# A helical minibinder against a cyanobacterial peptidase C-terminal domain protein

The target is a peptidase C-terminal archaeal/bacterial domain-containing protein from Coleofasciculus chthonoplastes, possibly just one domain of it. The binder has 86 residues.

Target sequence: MIVPTTLAMLLANAGLLHSQTVQRLAPGFNALELQGTSAQGNNCQVGNIQPQYTITLEQDFGSLNFSLQSAGQSALIIEPLNSTGEPVASGRQCVLATAPGQTVEAPGYWEEGTYKIYIVDSTGGQSYTLSISQ

Starting design: NQRQRRQLLLLMDVVRRNAGKNKTTNAQLLEYIPSLRQLAANASRDDRLRAERKIRMIRKVIAKRRATGQDGGQQQQQQQQQQQQQ

Co-folded model of the target and the binder:
Amino acid sequence: MIVPTTLAMLLANAGLLHSQTVQRLAPGFNALELQGTSAQGNNCQVGNIQPQYTITLEQDFGSLNFSLQSAGQSALIIEPLNSTGEPVASGRQCVLATAPGQTVEAPGYWEEGTYKIYIVDSTGGQSYTLSISQ
Amino acid sequence: NQRQRRQLLLLMDVVRRNAGKNKTTNAQLLEYIPSLRQLAANASRDDRLRAERKIRMIRKVIAKRRATGQDGGQQQQQQQQQQQQQ
């Protein structure tokens, strides 16, 4: 009796997922915790790496924090998209861990819009938890 | 140079962290603008664009605060200037 529920969840995921997790943050959202594994990459460069998440902020958030806990020495990269969905490199924010397991954070004022989030380190495949909170 | 780039990146991080806090006055936010421009003057094109994006964000935040009446930074700046002019 497991199949019908699994199929429904897969259809919902297929409608919301393209190649990464998609999230929308409404004004009243609570904290969001996301888990996954890092991509292999060079510090603050995204190249052809697929983003871990595409997150849409439905308003300006005056105090929003992206907090990354990773087993690796990971970079947290947050890059806005323009109105046609193209990355805007001049808006890219990057925070680097200086040691494996160091929590990195990007708190502050975050403008309404859509962002690609990349979590990268030199090895790739390192477990992480990304917390997004007000 | 590398030192100036590091200072620019740190300043942009400080701006993001402080733009949403009530304790950072409009006067304090405005003070970041000349520093951003000074550090970006000889920066790469990408870093100059990042700095200009932060300057636009500062102005947006100040405009939003003024529309909602939530910041007294103009009052503090005016009081400090008046004291210095005496």
């Amino acid at each position: 009796m497991i199949v019908p529920t699994t199929l429904a969840m897969l259809l919902a995921n297929a409608g919301l997922l393209h190649s990464q997790t998609v999230q929308r943050l409404a004004p009243g959202f609570n904290a969001l915790e996301l888990q996954g594994t890092s991509a292999q990459g060079n510090n603050c460069q995204v190249g052809n790496i697929q983003p871990q998440y595409t997150i849409t902020l439905e308003q300006d958030f005056g105090s929003l924090n992206f907090s990354l806990q990773s087993a690796g020495q990971s970079a947290l990269i947050i890059e806005p998209l323009n109105s046609t969905g193209e990355p805007v490199a001049s808006g890219r924010q990057c925070v680097l861990a200086t040691a494996p397991g160091q929590t990195v954070e990007a708190p502050g004022y975050w403008e309404e819009g859509t962002y690609k989030i990349y979590i990268v380190d030199s090895t790739g495949g390192q477990s992480y938890t990304l917390s997004i909170s007000q | 140079n590398q030192r100036q780039r590091r200072q620019l990146l740190l300043l942009m991080d400080v701006v993001r962290r402080n733009a949403g806090k009530n304790k950072t006055t409009n006067a304090q936010l405005l003070e970041y603008i000349p520093s951003l421009r000074q550090l970006a003057a000889n920066a790469s094109r990408d870093d100059r664009l990042r700095a200009e994006r932060k300057i636009r964000m500062i102005r947006k935040v100040i405009a939003k605060r003024r529309a909602t009446g939530q910041d007294g930074g103009q009052q503090q700046q005016q009081q400090q200037q008046q004291q210095q002019q005496q």

All structures and outcomes here are computed predictions, untested by experiment.

The starting design meets the target with two helices. From helix 1, Arg16, Arg17 and Ala19 lie along the target's stretch from Ala106 to Trp110. From helix 3, Arg50 and Arg53 sit beside the target's Ser90 and Gly91, Met57 and Val61 cover its Tyr109, and Lys60 forms salt bridges with its Asp60 and Glu111. Each variant is built on, and compared with, the best design so far, called the reference.

## 1. Arginine 16 to histidine

Binder Arg16 hydrogen-bonds to the target's Gln93 and the backbone of Pro107, and lies against Ala106, Gly108, Tyr109 and Trp110. Of the two designs, the variant is predicted to bind better, and it becomes the reference.

His16 rests against Gln93 and Trp110, keeps the backbone-to-backbone hydrogen bond with Tyr109 and adds a side-chain bond to that same backbone. Binder Arg53 gains a salt bridge with the target's Glu111. A compact ring probably suits this spot because it offers both a flat face and hydrogen bonding, with less flexibility to lose than arginine.

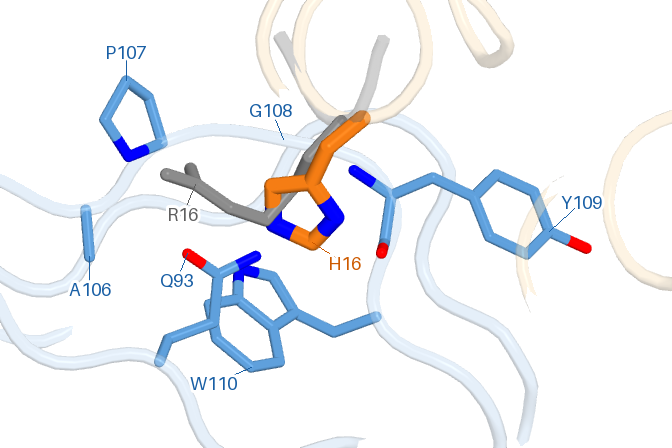
Arginine 16 to histidine beside Gln93, Tyr109 and Trp110, with the old side chain gray, the new one orange and target residues blue. Only one of the repeated predictions is pictured each time, with dashes for its possible hydrogen bonds; only those that persist from model to model count as bonds in the text.

## 2. Arginine 17 to asparagine

Arg17, next along helix 1, leans on the target's Pro107. The prediction for asparagine: a much worse binder.

Asn17 only grazes Pro107 and Gly108. Arginine's long hydrocarbon stem can cover a proline ring, and the short, polar amide probably cannot.

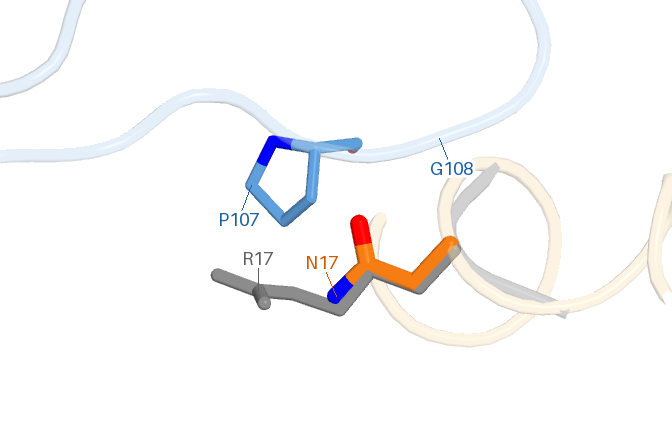
Arginine 17 to asparagine near the target's Pro107 and Gly108.

## 3. Leucine 49 to phenylalanine, arginine 53 to leucine, valine 61 to isoleucine

On helix 3, Leu49 skims the target's Ser90, Arg53 contacts Gly91 and pairs with Glu111, and Val61 touches Tyr109. These replacements leave the binder far weaker in the prediction.

The variant has no reliable modelled placement. Losing the charge pair with Glu111 is a plausible cause, but the three effects cannot be separated.

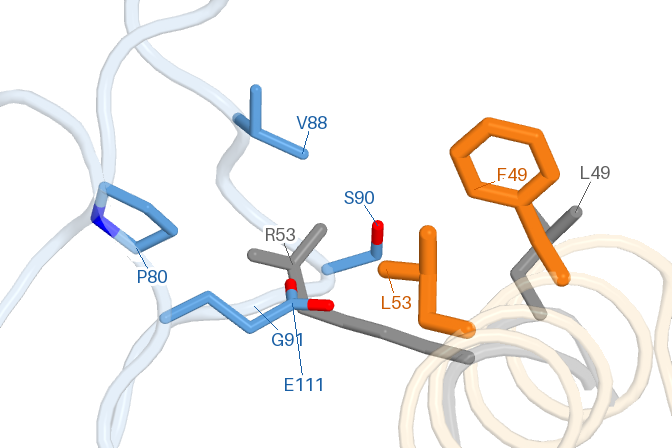
Arginine 53 to leucine and leucine 49 to phenylalanine near the target's Val88, Ser90, Gly91 and Glu111.

## 4. Histidine 16 to glutamate, arginine 50 to lysine, lysine 60 to arginine

Binder His16 sits against the target's Gln93 and Trp110, Arg50 bonds to the backbone of Ala89 and Arg92, and Lys60 pairs with Asp60 and Glu111. Of the two designs, the reference is by far the better predicted binder.

The variant's position on the target is uncertain. Glutamate is the most drastic change, putting a negative charge in place of a ring, though it is not tested alone.

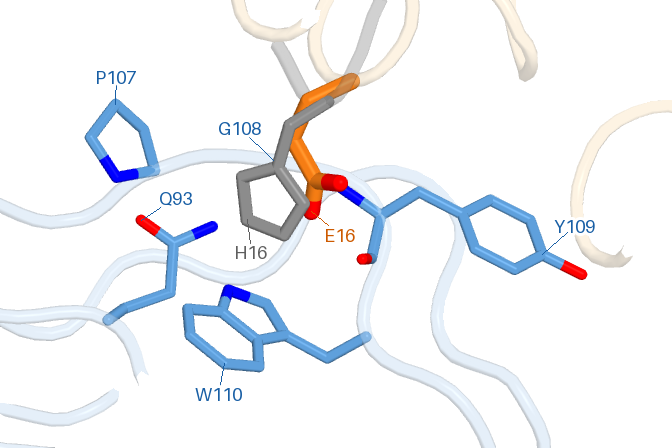
Histidine 16 to glutamate, laid onto the earlier design's pose, near the target's Gln93, Tyr109 and Trp110.

## 5. Aspartate 13 to glutamine

Asp13, on helix 1, has no lasting contact with the target. With glutamine, the forecast is essentially no change in binding, and the reference stays.

Gln13 finds no steady partner either, so the lost charge seems to matter little in this pose.

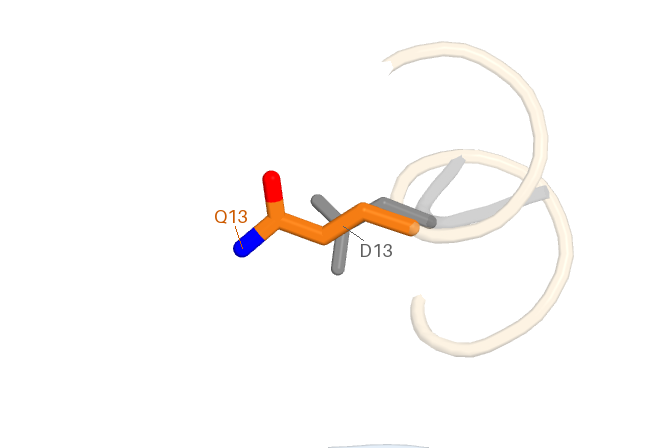
Aspartate 13 to glutamine, with no target residue close enough to be drawn.

## 6. Leucine 49 to methionine, arginine 50 to tryptophan, methionine 57 to phenylalanine

Binder Leu49 and Arg50 border the target's Ser90, with Arg50 bonding to the nearby backbone, while Met57 lies on Tyr109. The replacements leave a much weaker predicted binder.

No dependable pose emerges. Two large, rigid rings on the contact face may keep helix 3 from seating, but no single replacement can be blamed.

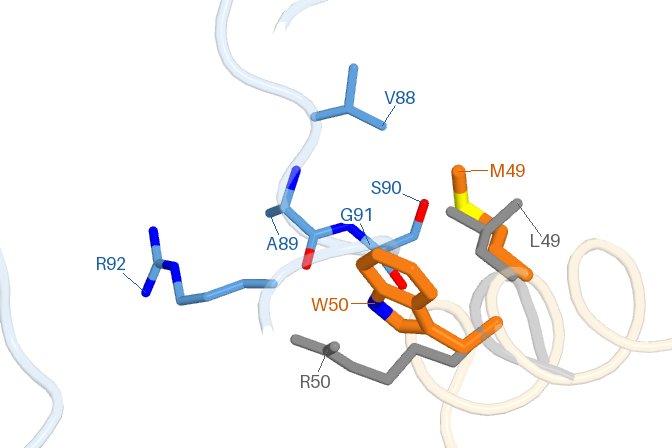
Arginine 50 to tryptophan and leucine 49 to methionine, laid onto the earlier design's pose, by the target's Val88 to Arg92.

## 7. Aspartate 13 to glutamine, leucine 49 to tyrosine, arginine 50 to isoleucine

Binder Asp13 is free, Leu49 just reaches the target's Ser90, and Arg50 lies against Ser90 while bonding to the backbone of Ala89 and Arg92. Between reference and variant, the prediction favors the variant, and all three replacements are carried forward.

The pose shifts. Tyr49 rests on the target's Asn82 and Val88, Ile50 covers Val88, Ser90 and Gly91, and Gln13 hydrogen-bonds to Gln93. Binder Asp46 now meets Val88 and Asp47 bonds to Ser90, while Lys60 loses its salt bridge with Glu111. Burying the nonpolar Val88 is a likely source of the gain. Gln13 alone made little difference, which points toward positions 49 and 50 without isolating either.

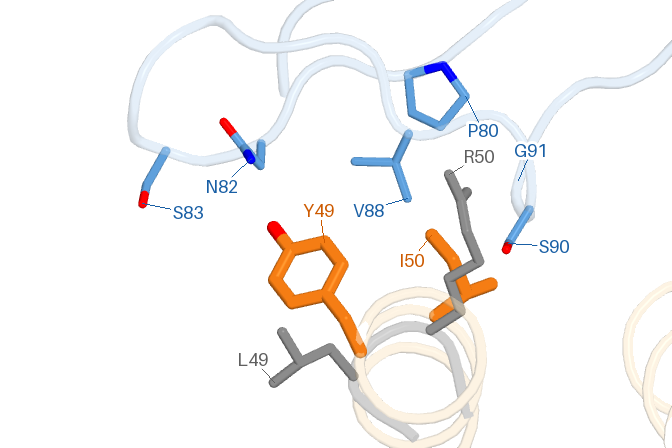
Arginine 50 to isoleucine and leucine 49 to tyrosine, with the old binder laid onto the new pose, near the target's Asn82, Val88, Ser90 and Gly91.

## 8. Lysine 54 to arginine

In the new pose, binder Lys54 forms a salt bridge with the target's Glu111. Arginine here: a worse binder, as modelled.

Arg54 only brushes Gly91, Gln93 and Glu111, and binder Gln13 loses its bond to Gln93. The charge is unchanged, so the broader guanidinium group probably fits less well than lysine's small amine.

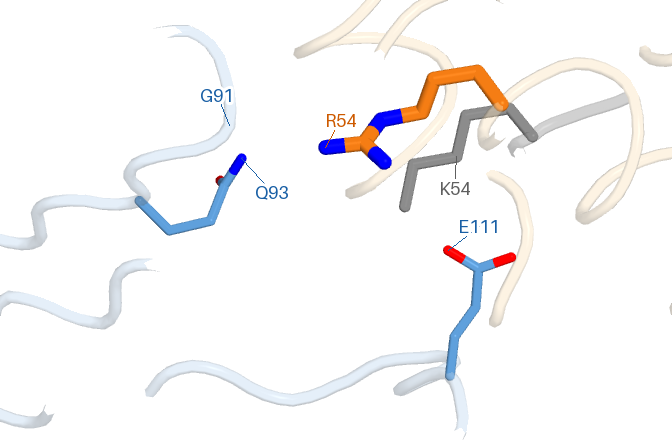
Lysine 54 to arginine near the target's Gly91, Gln93 and Glu111.

## 9. Methionine 57 to alanine

Met57, on helix 3, touches the target's Tyr109 and Glu111. Alanine leaves the binder stronger in the prediction, and this variant becomes the reference.

Ala57 still meets Tyr109, and no contact is gained, so the contacts alone do not explain the result. A small side chain that favors helices may let helix 3 settle more comfortably against the tyrosine.

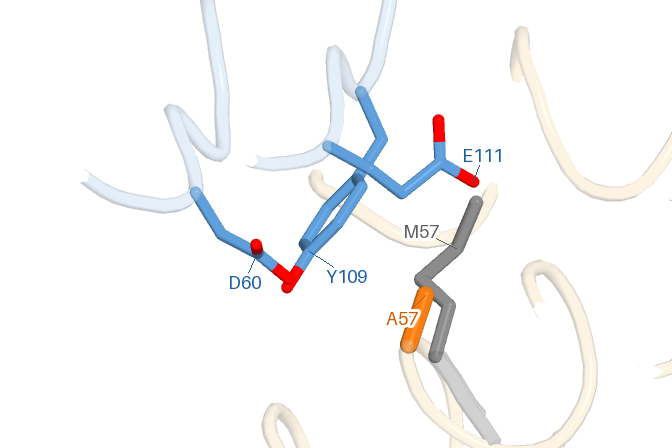
Methionine 57 to alanine near the target's Asp60, Tyr109 and Glu111.

## 10. Aspartate 47 to glutamate

Binder Asp47 hydrogen-bonds to the target's Ser90. Neither design is predicted to bind appreciably better, so aspartate stays.

The longer Glu47 gives up that bond, but the backbone of binder Asp46 picks one up with Ser90, perhaps compensating.

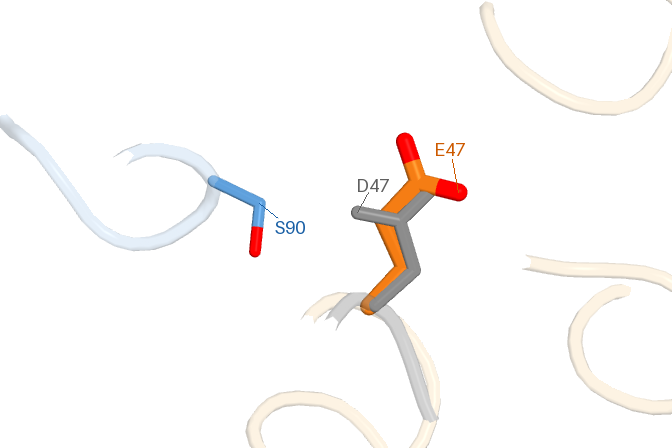
Aspartate 47 to glutamate beside the target's Ser90.

## 11. Histidine 16 to asparagine

Binder His16 nestles against the target's Gln93, Gly108 and Trp110 and bonds to the backbone of Tyr109. The computed outcome for asparagine: a far worse binder.

Asn16 keeps the hydrogen bonds to Tyr109 but loses the packing, and binder Gln13 lets go of Gln93. Hydrogen bonding alone thus seems insufficient, and the ring's fit against its neighbors probably supplies much of histidine's value.

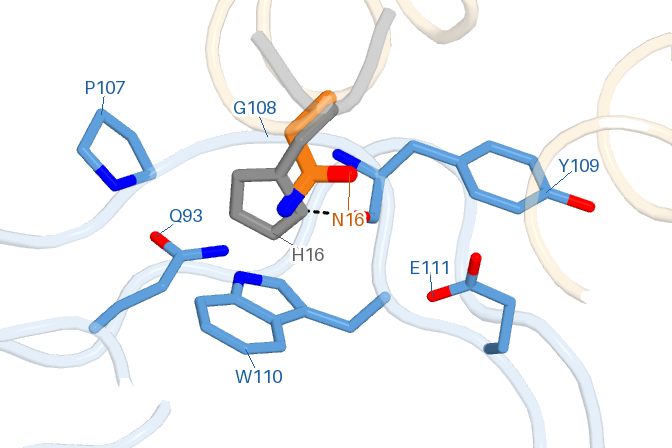
Histidine 16 to asparagine among the target's Gln93, Gly108, Tyr109 and Trp110.

## 12. Lysine 60 to arginine

The binder's Lys60 forms a salt bridge with the target's Asp60. Arginine leaves predicted binding about equal, and the reference stands.

Arg60 keeps the salt bridge. This site appears more tolerant of the swap than position 54.

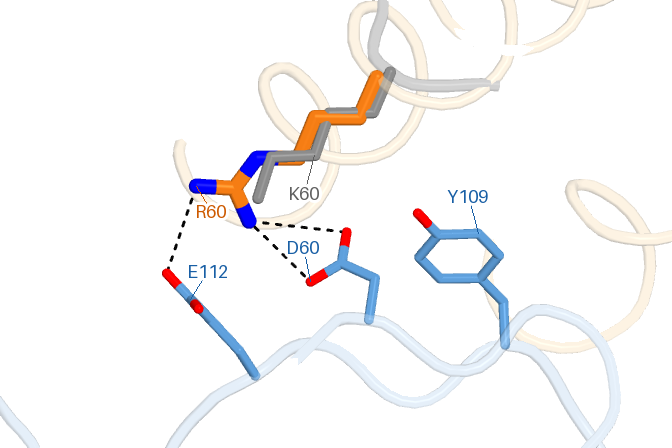
Lysine 60 to arginine near the target's Asp60, Tyr109 and Glu112.

## 13. Glutamine 13 to isoleucine

Binder Gln13 hydrogen-bonds to the target's Gln93. Of reference and variant, neither has a clear predicted advantage, so glutamine remains.

Ile13 makes no steady contact, but binder His16 takes over the bond to Gln93, which may offset the loss.

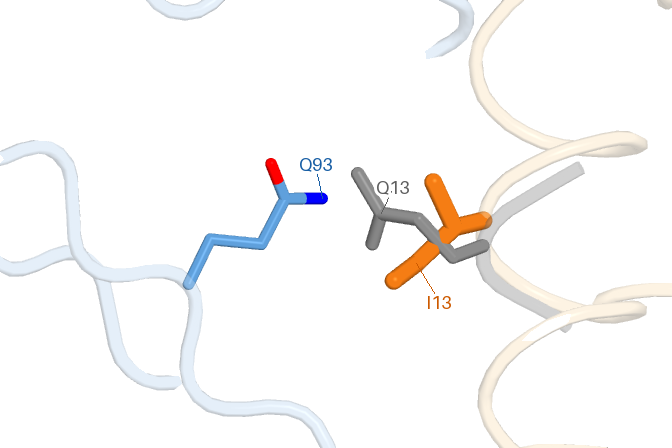
Glutamine 13 to isoleucine near the target's Gln93.

## 14. Lysine 60 to methionine

Binder Lys60 lies against the target's Asp60 and pairs with its charge. For methionine, the prediction is no real change in binding, and lysine is kept.

Met60 makes only glancing contact with Asp60 and Tyr109. The salt bridge appears dispensable, perhaps because water competes for both charges.

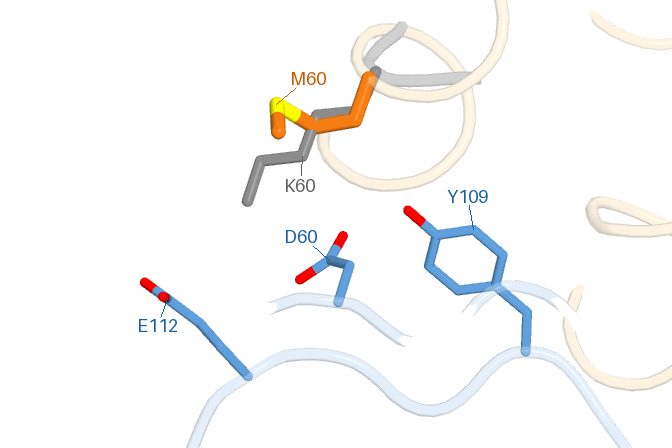
Lysine 60 to methionine near the target's Asp60, Tyr109 and Glu112.

## 15. Isoleucine 50 to methionine

Binder Ile50 covers the target's Val88, Ser90 and Gly91. Methionine leaves an equally good predicted binder and is not adopted.

Met50 keeps Val88 and Gly91 and trades Ser90 for Pro80. This patch seems to accept either a branched or a flexible aliphatic side chain.

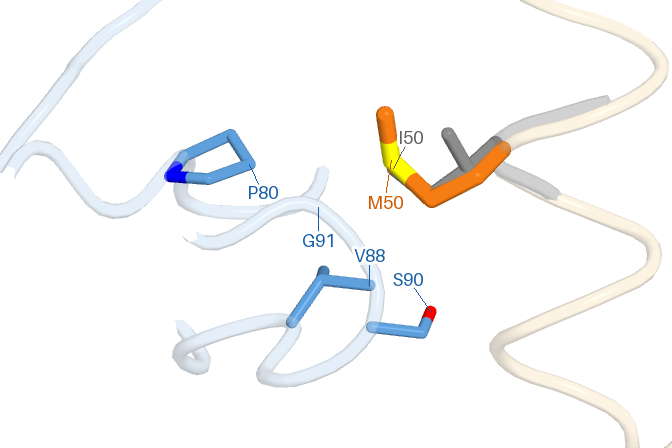
Isoleucine 50 to methionine near the target's Pro80, Val88, Ser90 and Gly91.

## 16. Tyrosine 49 to tryptophan

Binder Tyr49 rests on the target's Asn82 and Val88. The two designs are predicted to bind about equally, and tyrosine stays.

Trp49 touches the same residues, suggesting that either aromatic face serves and extra ring area adds little.

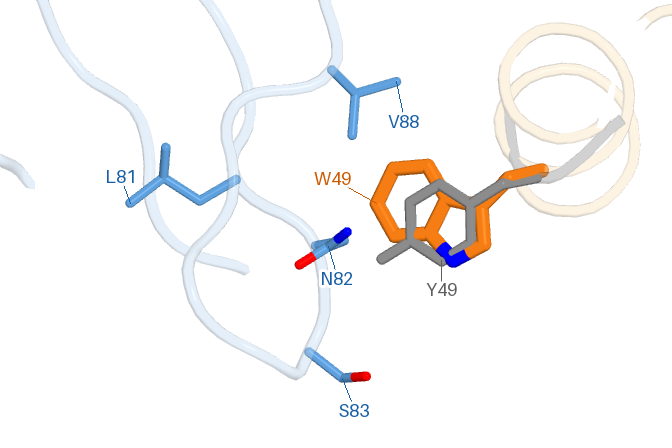
Tyrosine 49 to tryptophan beside the target's Asn82 and Val88.

## 17. Glutamine 13 to serine

Binder Gln13 reaches from helix 1 to bond with the target's Gln93. Serine here: little change in expected binding, and the same reference.

Ser13 has no stable partner, and binder His16 again bonds to Gln93. Position 13 appears to tolerate quite different side chains.

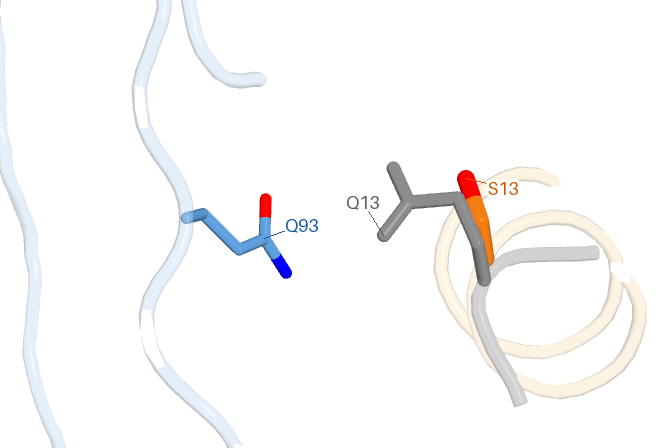
Glutamine 13 to serine near the target's Gln93.

## 18. Aspartate 46 to glutamate, aspartate 47 to valine, alanine 57 to leucine

Binder Asp46 touches the target's Val88, Asp47 bonds to Ser90, and Ala57 meets Tyr109. The three replacements leave the binder much weaker in the prediction.

Glu46 keeps Val88 and bonds to Ser90, Val47 hardly reaches Ser90, and Leu57 contacts Tyr109 and Glu111. Elsewhere, binder Gln13 loses its bond to the target's Gln93, Arg53 its bond to Tyr115, and Lys54 its packing against Glu111. Renewed bulk at position 57 may disturb the fit, and valine is a poor helix former, but neither cause is isolated.

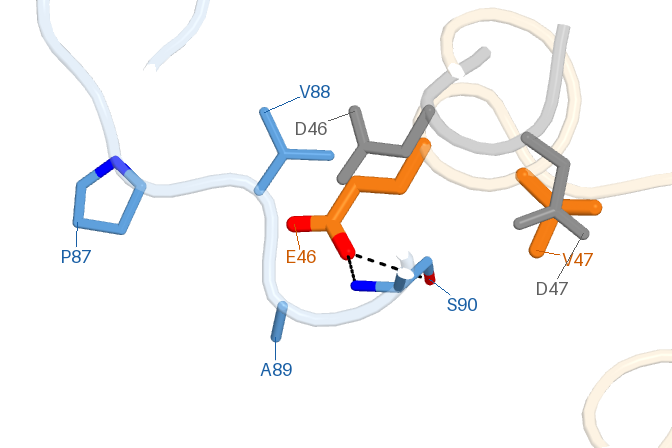
Aspartate 46 to glutamate and aspartate 47 to valine near the target's Val88, Ala89 and Ser90.

## The final design

The best design is variant 9, predicted to bind far better than the start, with a confidently modelled interface. It carries five replacements: aspartate 13 to glutamine, arginine 16 to histidine, leucine 49 to tyrosine, arginine 50 to isoleucine and methionine 57 to alanine.

Final sequence: NQRQRRQLLLLMQVVHRNAGKNKTTNAQLLEYIPSLRQLAANASRDDRYIAERKIRAIRKVIAKRRATGQDGGQQQQQQQQQQQQQ

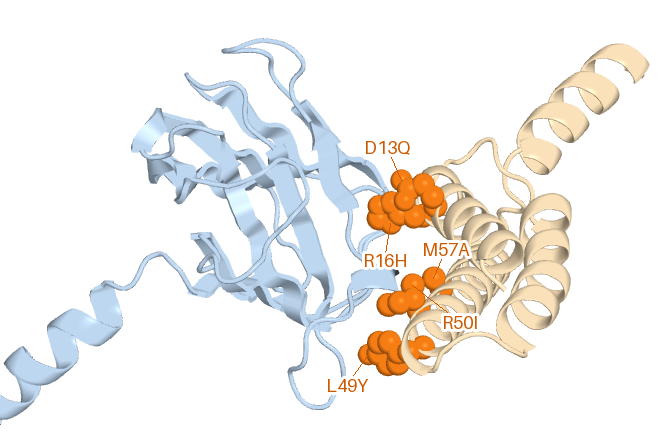
The final complex, with the target pale blue, the binder pale orange and side chains that differ from the start as orange spheres.

## What the target wants from a binder

On helix 1, the predictions favor histidine at position 16, fitted against the target's Gln93 and Trp110 and bonded to the backbone of Tyr109. They also favor the long arginine at 17 over Pro107.

On helix 3, they favor an aromatic residue at 49 together with isoleucine or methionine at 50, covering the target's Val88. Binder Arg53 and Lys54 supply positive charge to the target's Glu111, and a small alanine at 57 sits with Val61 against its Tyr109. Binder positions 13 and 60 are permissive, and 47 accepts either acidic residue.

The predictions argue against asparagine at 16 or 17, arginine at 54 and methionine at 57. Glutamate at 16, tryptophan at 50, leucine at 53, and leucine or phenylalanine at 57 also merit caution, though each appears only alongside other replacements.